The target is a monooxygenase from Mesorhizobium, or possibly one domain of that enzyme.

Target sequence: MLTALLFRFPFPGPWGKELTEAARGLARDIATEPGLVWKIWLEDQAAGHAGGIYLFENAADAERYREKHERRLSAMRLSGVTANAFCVNSELSVLTMAGAALEYDPEKWEPVFGKDHAPIRR

The starting design is a 67-residue minibinder: DPEAVFRTPEFKSLPKADRFNLRNARANAASGDPGGQAMYRDYIRSLERDARRSPLARTLLRMARQF

Predicted structure:
């Protein structure tokens, strides 16, 4: 069953483009996590928090990654981490977005955002 | 003690991105995970390339090698 994983933690920076440059390698490594469908990277500079929303193919892969990522954040001396997993209600979620994002099939999918609208600066 | 560098004034004076990169490198070096070990080695190699022309890179390399 599709599982959403939500992380949030206090974070001193860097932010924006600086974070993108510093974390690019980490993002590529995370993209290889077993069962990961996608991650949305989150920043709240004003509150001093970062986080992520992850979609996993199943609860076991989400739990394995939650433990791995909590260890990484602890090793980076980032405390106050919250990490919660949720089962996805697929029937309701389909009604509010393209069903493809929640029923990922890598043989059928290209990156959707950006390609049709030119544009895209990163 | 691989964590001692983080308590130094020299570390605390680094740009935020470099402090993040050093913390990330330490977490990677301490990882029992092959992906983490590979990221640590890649960071070291990048610093070694930059150290020829960058005093900052030489400082970061000295710190990161303690991990």
């Amino acid at each position: 069953m599709l599982t959403a994983l939500l992380f949030r933690f206090p974070f001193p920076g860097p932010w924006g483009k600086e974070l993108t440059e510093a974390a690019r390698g980490l993002a590529r490594d995370i993209a290889t996590e077993p069962g990961l469908v996608w991650k949305i990277w989150l920043e709240d500079q004003a509150a001093g928090h970062a986080g992520g929303i992850y979609l996993f193919e199943n609860a076991a892969d989400a739990e394995r990654y939650r433990e791995k990522h909590e260890r990484r954040l602890s090793a980076m001396r980032l405390s106050g981490v919250t990490a919660n997993a949720f089962c996805v209600n697929s029937e309701l979620s389909v009604l509010t977005m393209a069903g493809a994002a929640l029923e990922y099939d890598p043989e059928k999918w290209e990156p959707v955002f950006g390609k049709d609208h030119a544009p895209i600066r990163r | 003690d691989p964590e001692a560098v983080f308590r130094t004034p020299e570390f605390k004076s680094l740009p935020k991105a470099d402090r993040f990169n050093l913390r990330n490198a330490r977490a990677n070096a301490a990882s029992g995970d092959p992906g983490g070990q590979a990221m640590y080695r890649d960071y070291i190699r990048s610093l070694e390339r930059d150290a020829r022309r960058s005093p900052l890179a030489r400082t970061l390399l000295r710190m990161a090698r303690q991990f």

The site on the target comprises a loop from Phe11 to Pro14, a helical stretch from Leu19 to Asp29, and another from Lys68 to Met76, followed by Arg77 in a loop. It combines a nonpolar surface with several charged side chains, and the binder meets it mainly through its third helix. All structures and outcomes here are computational predictions, with no experimental measurement behind them. Each design is made from, and compared with, the reference, which is the highest-ranked design so far and initially the starting one.

Changing asparagine 21 to aspartate leaves the rank about the same. In the binder's third helix, Asn21 only grazes target Ala22, and Asp21 has no consistent partner. The binder adopts a different pose without any evident advantage, and the change is not kept.

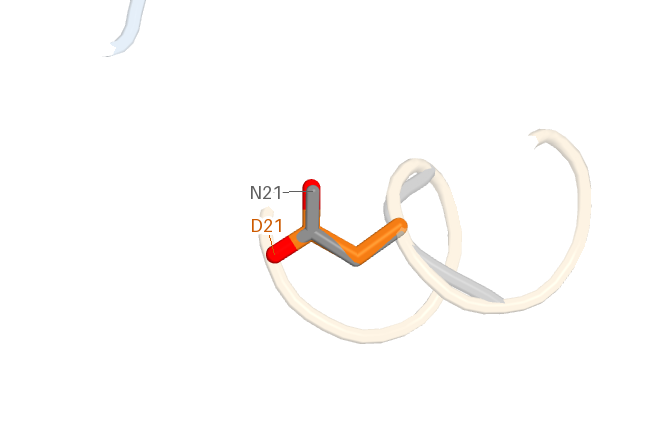
Asparagine 21 to aspartate, with the old binder overlaid on the new pose; close-ups show old side chains in gray, new ones in orange and target residues in blue, though none is near enough here. Dashes in these pictures mark polar contacts in a single prediction; the text goes by what most predictions agree on, which may be fewer bonds.

With asparagine 28 to tyrosine, the design ranks level with the reference, which is retained. Asn28, in the third helix, hydrogen bonds to target Arg72, whereas the longer tyrosine bonds to target Asp29. Binder Asn24 also loses its hydrogen bond to Arg72, and binder Asp33 its salt bridge with target Lys68, so gains and losses may cancel.

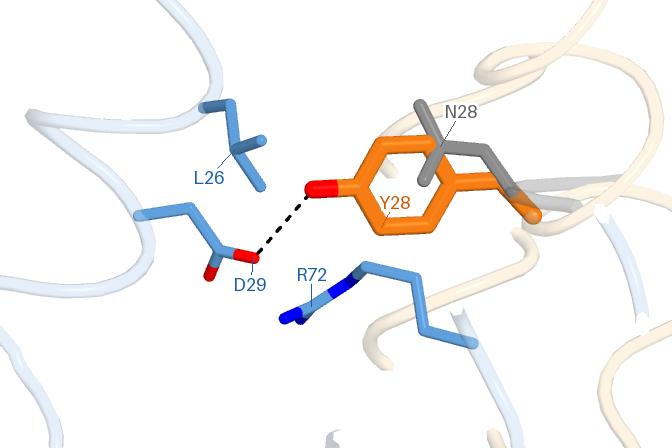
Asparagine 28 to tyrosine, with target Leu26, Asp29 and Arg72.

Alanine 17 to leucine makes no appreciable difference to the rank and is set aside. Ala17, early in the third helix, lightly touches target Pro14. Leu17 rests against target Pro12 in an altered pose, so the larger side chain appears to offer only an alternative fit.

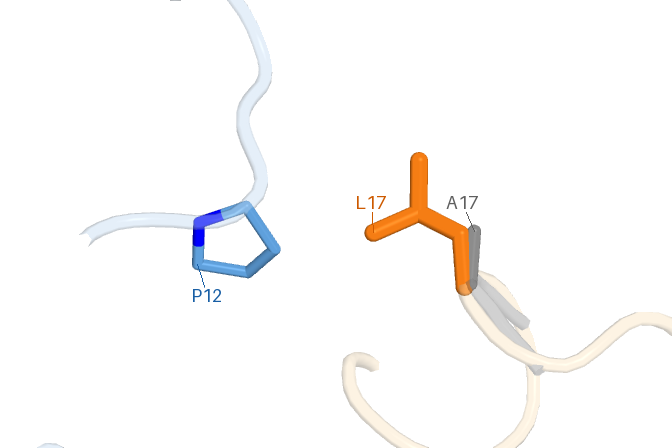
Alanine 17 to leucine beside target Pro12, with the old binder overlaid on the new pose.

Changing alanine 27 to tryptophan lowers the rank. The methyl group of Ala27, in the third helix, sits against target Ala75, and with tryptophan the binder cannot be placed reliably. Two facing alanines let helices approach closely, probably leaving too little room for an indole ring.

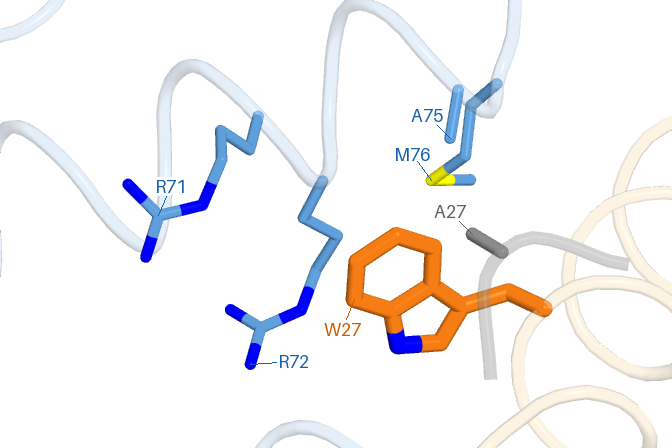
Alanine 27 to tryptophan, with target Arg71, Arg72, Ala75 and Met76.

The design with glycine 35 to lysine ranks lower. Gly35, in the fourth helix, makes marginal contact with target Asp29. Lysine could in principle pair with that carboxylate, but the predicted complex becomes uncertain, perhaps because a long side chain does not fit here.

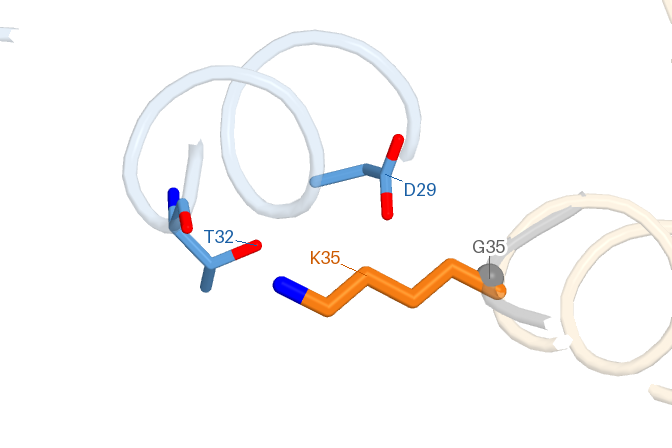
Glycine 35 to lysine, overlaid on the reference pose, with target Asp29 and Thr32.

Methionine 39 to tyrosine ranks below the reference. Met39 extends from the fourth helix to lie against target Leu26 and Asp29, while the tyrosine design has no well-defined binding mode. A rigid ring may be unable to follow a surface to which flexible methionine adapts.

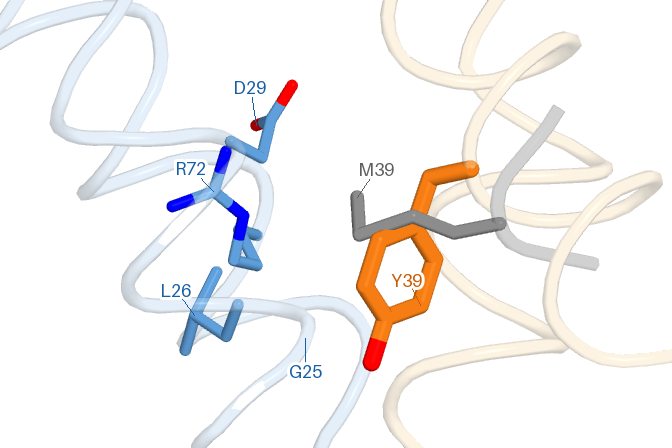
Methionine 39 to tyrosine, with target Gly25, Leu26, Asp29 and Arg72.

Changing methionine 39 to arginine also gives a lower rank. Arginine is flexible and opposite in charge to target Asp29, yet no dependable pose emerges. Together with the tyrosine result, this suggests that methionine's slender, nonpolar contact with target Leu26 is hard to replace with a larger, more polar group.

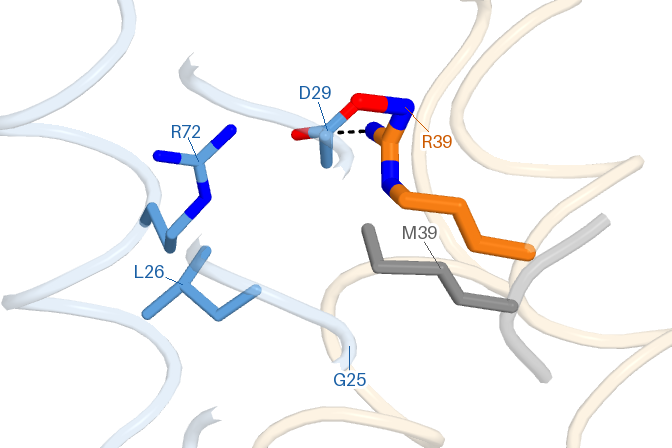
Methionine 39 to arginine, with target Gly25, Leu26, Asp29 and Arg72.

With arginine 23 to leucine, the rank falls. Arg23, in the third helix, lies against target Met76 and Arg77, although it shares the latter's positive charge. Leucine removes that repulsion but leaves the binder's placement in doubt, so a short, branched, nonpolar side chain may be a poor match for these neighbors.

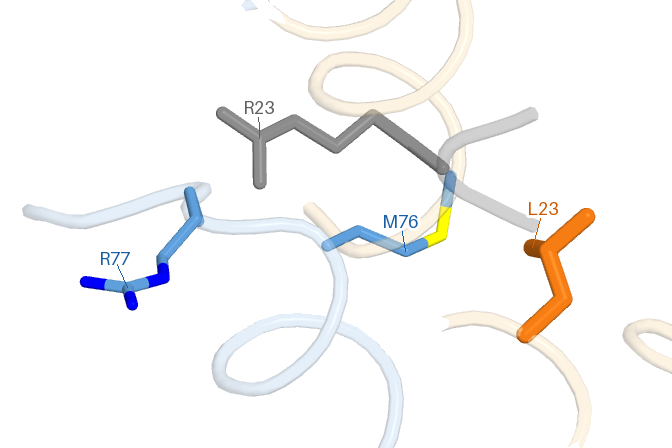
Arginine 23 to leucine, overlaid on the reference pose, with target Met76 and Arg77.

Aspartate 33 to glutamine yields a lower-ranked design. Asp33, in the loop between the binder's third and fourth helices, forms a salt bridge with target Lys68 while lying near the like-charged target Asp29. With neutral glutamine the pose is uncertain, which suggests that the bridge is worth more than the repulsion costs.

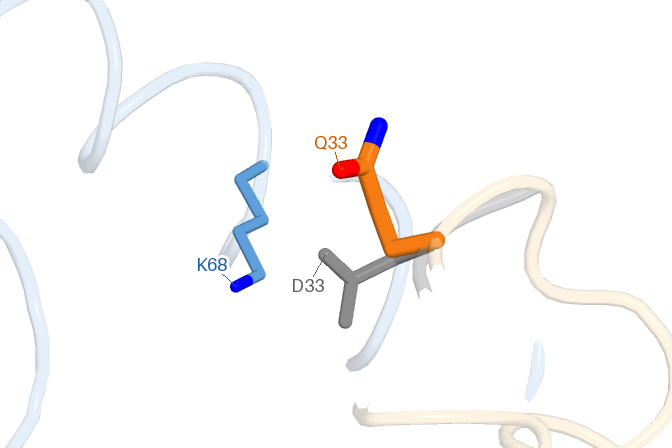
Aspartate 33 to glutamine, overlaid on the reference pose, with target Lys68.

A design combining phenylalanine 20 to isoleucine with asparagine 28 to aspartate ranks lower. In the reference, Phe20 of the third helix nestles among target Phe11, Pro14, Ala22, Ala23 and Met76, and binder Asn28 hydrogen bonds to target Arg72. The new design docks in no convincing way. Isoleucine may fill the nonpolar hollow less well, but the effects of the two changes cannot be separated.

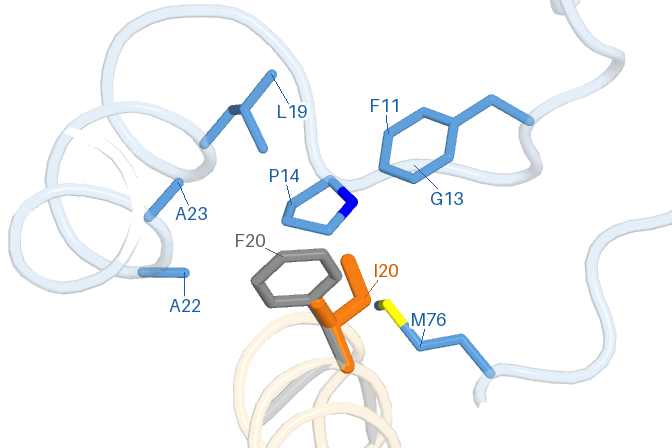
Phenylalanine 20 to isoleucine, overlaid on the reference pose, with target Phe11, Pro14, Leu19, Ala22, Ala23 and Met76.

Changing glutamate 3 to aspartate raises the rank, and this design becomes the reference. Glu3, in the first helix, forms a salt bridge with target Arg77. Asp3 keeps the charge but is one methylene shorter and only brushes that residue, and binder Arg23 also ceases to lie against it. These contacts do not explain the improvement.

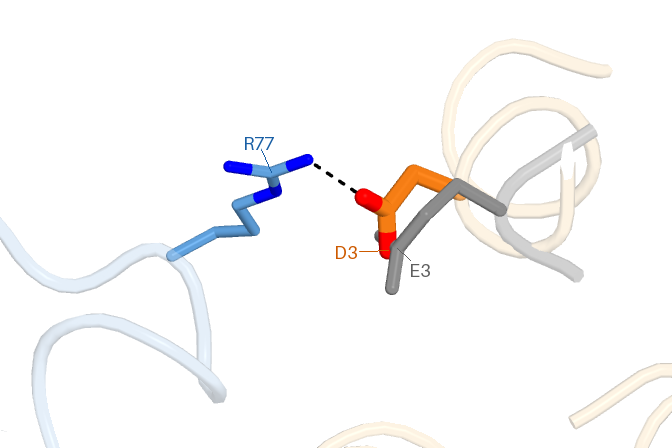
Glutamate 3 to aspartate, with target Arg77.

On the Asp3 background, glycine 36 to glutamine ranks about the same and is not carried forward. Gly36, in the fourth helix, has no lasting contact, while Gln36 skims target Asp29, Lys68 and Arg72. Binder Arg23 regains its packing with target Arg77, and binder Asp33 settles against Lys68. Added contact alone evidently need not improve a design.

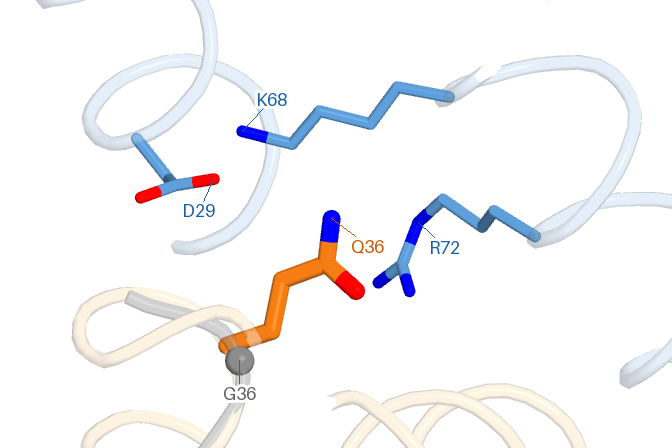
Glycine 36 to glutamine, with target Asp29, Lys68 and Arg72.

Alanine 17 to isoleucine ranks far lower. In the current reference Ala17 fits against target Pro14 and Glu18, and with isoleucine no reliable complex is predicted. Size alone is an unlikely cause, since leucine is tolerated here, albeit in the starting design and with a shifted pose. Isoleucine's branching next to the backbone may suit this helical contact poorly.

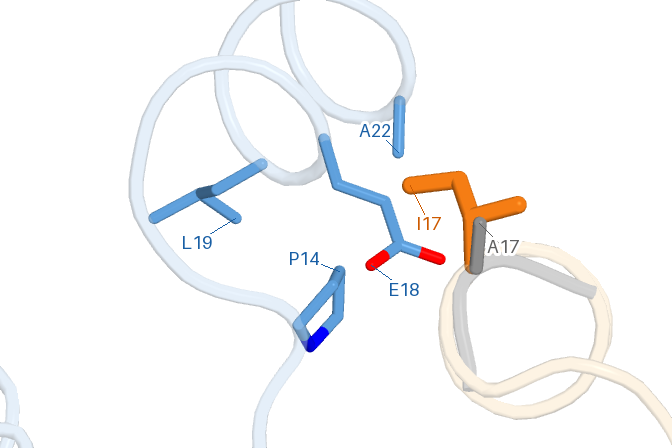
Alanine 17 to isoleucine, overlaid on the reference pose, with target Pro14, Glu18, Leu19 and Ala22.

With lysine 16 to methionine, the rank drops sharply. Lys16, in the third helix, lies against target Pro14 in the reference and hydrogen bonds to the backbone of target Pro12 in the starting design. Methionine has a similar shape, yet the pose becomes unclear, which points to a role for lysine's charged amino group at this target loop.

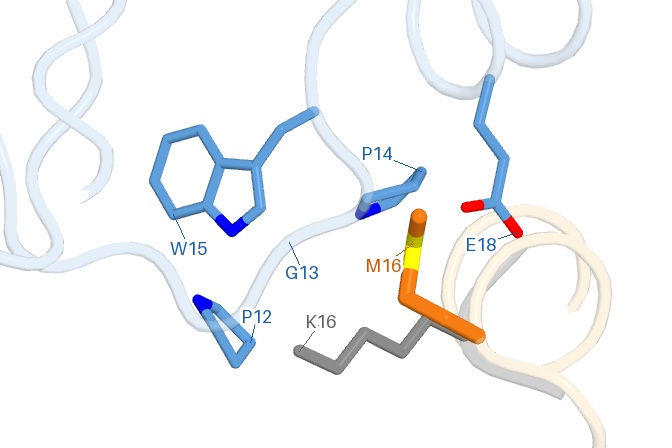
Lysine 16 to methionine, overlaid on the reference pose, with target Pro12, Gly13, Pro14, Trp15 and Glu18.

Pairing phenylalanine 20 to glycine with alanine 27 to isoleucine puts the design far below the reference. There, Phe20 touches target Phe11, Pro14, Leu19, Ala22, Ala23 and Met76, and binder Ala27 meets target Arg72 and Ala75. No trustworthy pose remains after the changes. Glycine would vacate the hollow and could loosen the helix, while isoleucine could crowd a tight contact; either or both may be responsible.

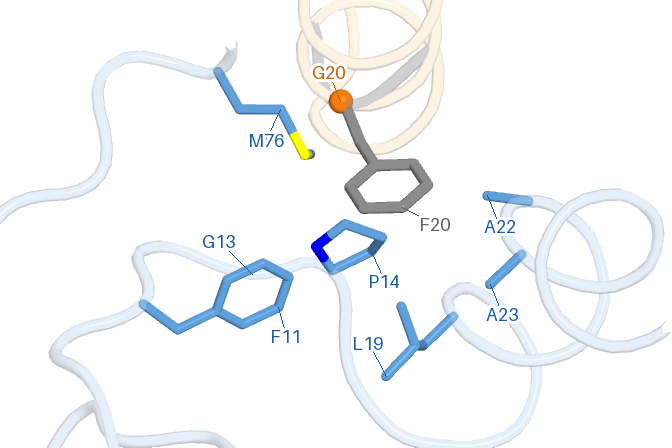
Phenylalanine 20 to glycine, overlaid on the reference pose, with target Phe11, Pro14, Leu19, Ala22, Ala23 and Met76.

The design with asparagine 24 to leucine ranks far higher and takes over as the reference. Asn24 hydrogen bonds to target Arg72, whereas Leu24 presses against target Leu26, Arg72 and Met76. Binder Asn28 loses its own bond to Arg72 as well. One helical turn from binder Phe20, leucine probably extends the nonpolar core of the interface, outweighing hydrogen bonds that must compete with water.

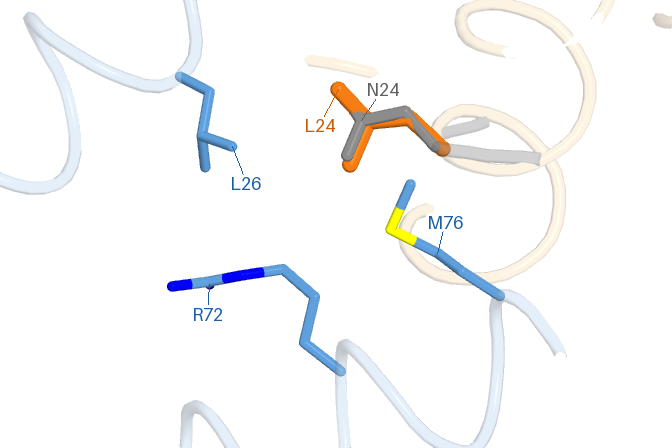
Asparagine 24 to leucine, with target Leu26, Arg72 and Met76.

Changing arginine 7 to glutamate together with arginine 23 to glutamate gives a higher rank, and both changes are kept. Position 7, in the first helix, has no persistent target contact before or after. Glu23 preserves the packing of Arg23 against target Met76 and Arg77 and adds a salt bridge with Arg77, which binder Phe6 now also contacts. Turning repulsion into attraction is a plausible explanation, but neither change is tested alone, and Glu7 could contribute indirectly.

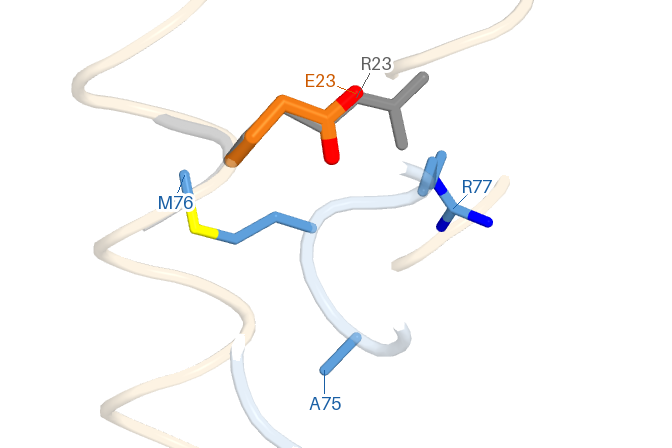
Arginine 23 to glutamate, with target Ala75, Met76 and Arg77.

This design, carrying Asp3, Glu7, Glu23 and Leu24, is the best of the series. It ranks far higher than the starting design, and its interface is predicted with confidence.

Final sequence: DPDAVFETPEFKSLPKADRFNLELARANAASGDPGGQAMYRDYIRSLERDARRSPLARTLLRMARQF

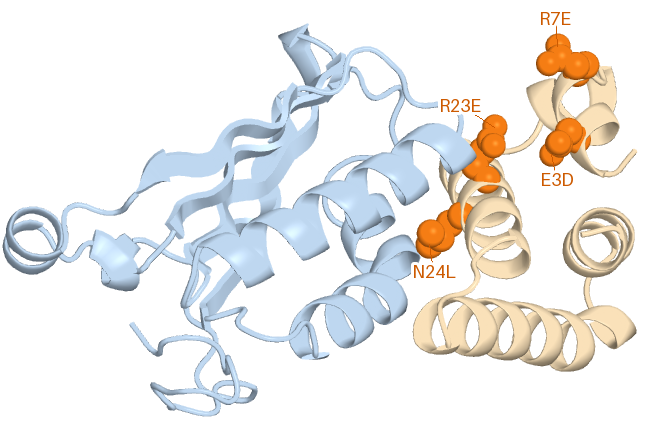
The whole final complex, with the target in pale blue, the binder in pale orange and side chains that differ from the start as orange spheres.

Against this target, the predictions favor a helix that presents a nonpolar core. An aromatic Phe20 occupies the hollow formed by target Phe11, Pro14, Leu19, Ala22, Ala23 and Met76, and an aliphatic Leu24, the largest single gain in predicted binding, covers target Leu26 and Met76. Small binder residues flank them, Ala17 against target Pro14 and Ala27 against target Ala75, while the binder's flexible Met39 lies on target Leu26 and Asp29.

Around this core, the predictions favor matched polar partners. Binder Asp3 and Glu23 form salt bridges with target Arg77 in the final complex, with binder Phe6 packed alongside. Binder Asp33 pairs with target Lys68, and binder Lys16 hydrogen bonds to the backbone of target Pro12.

The predictions disfavor tryptophan at binder position 27, isoleucine at 17, lysine at 35, and tyrosine or arginine at 39, as well as the uncharged replacements tried at 16, 23 and 33. Phe20 is also best left in place, although it is only ever replaced alongside another change.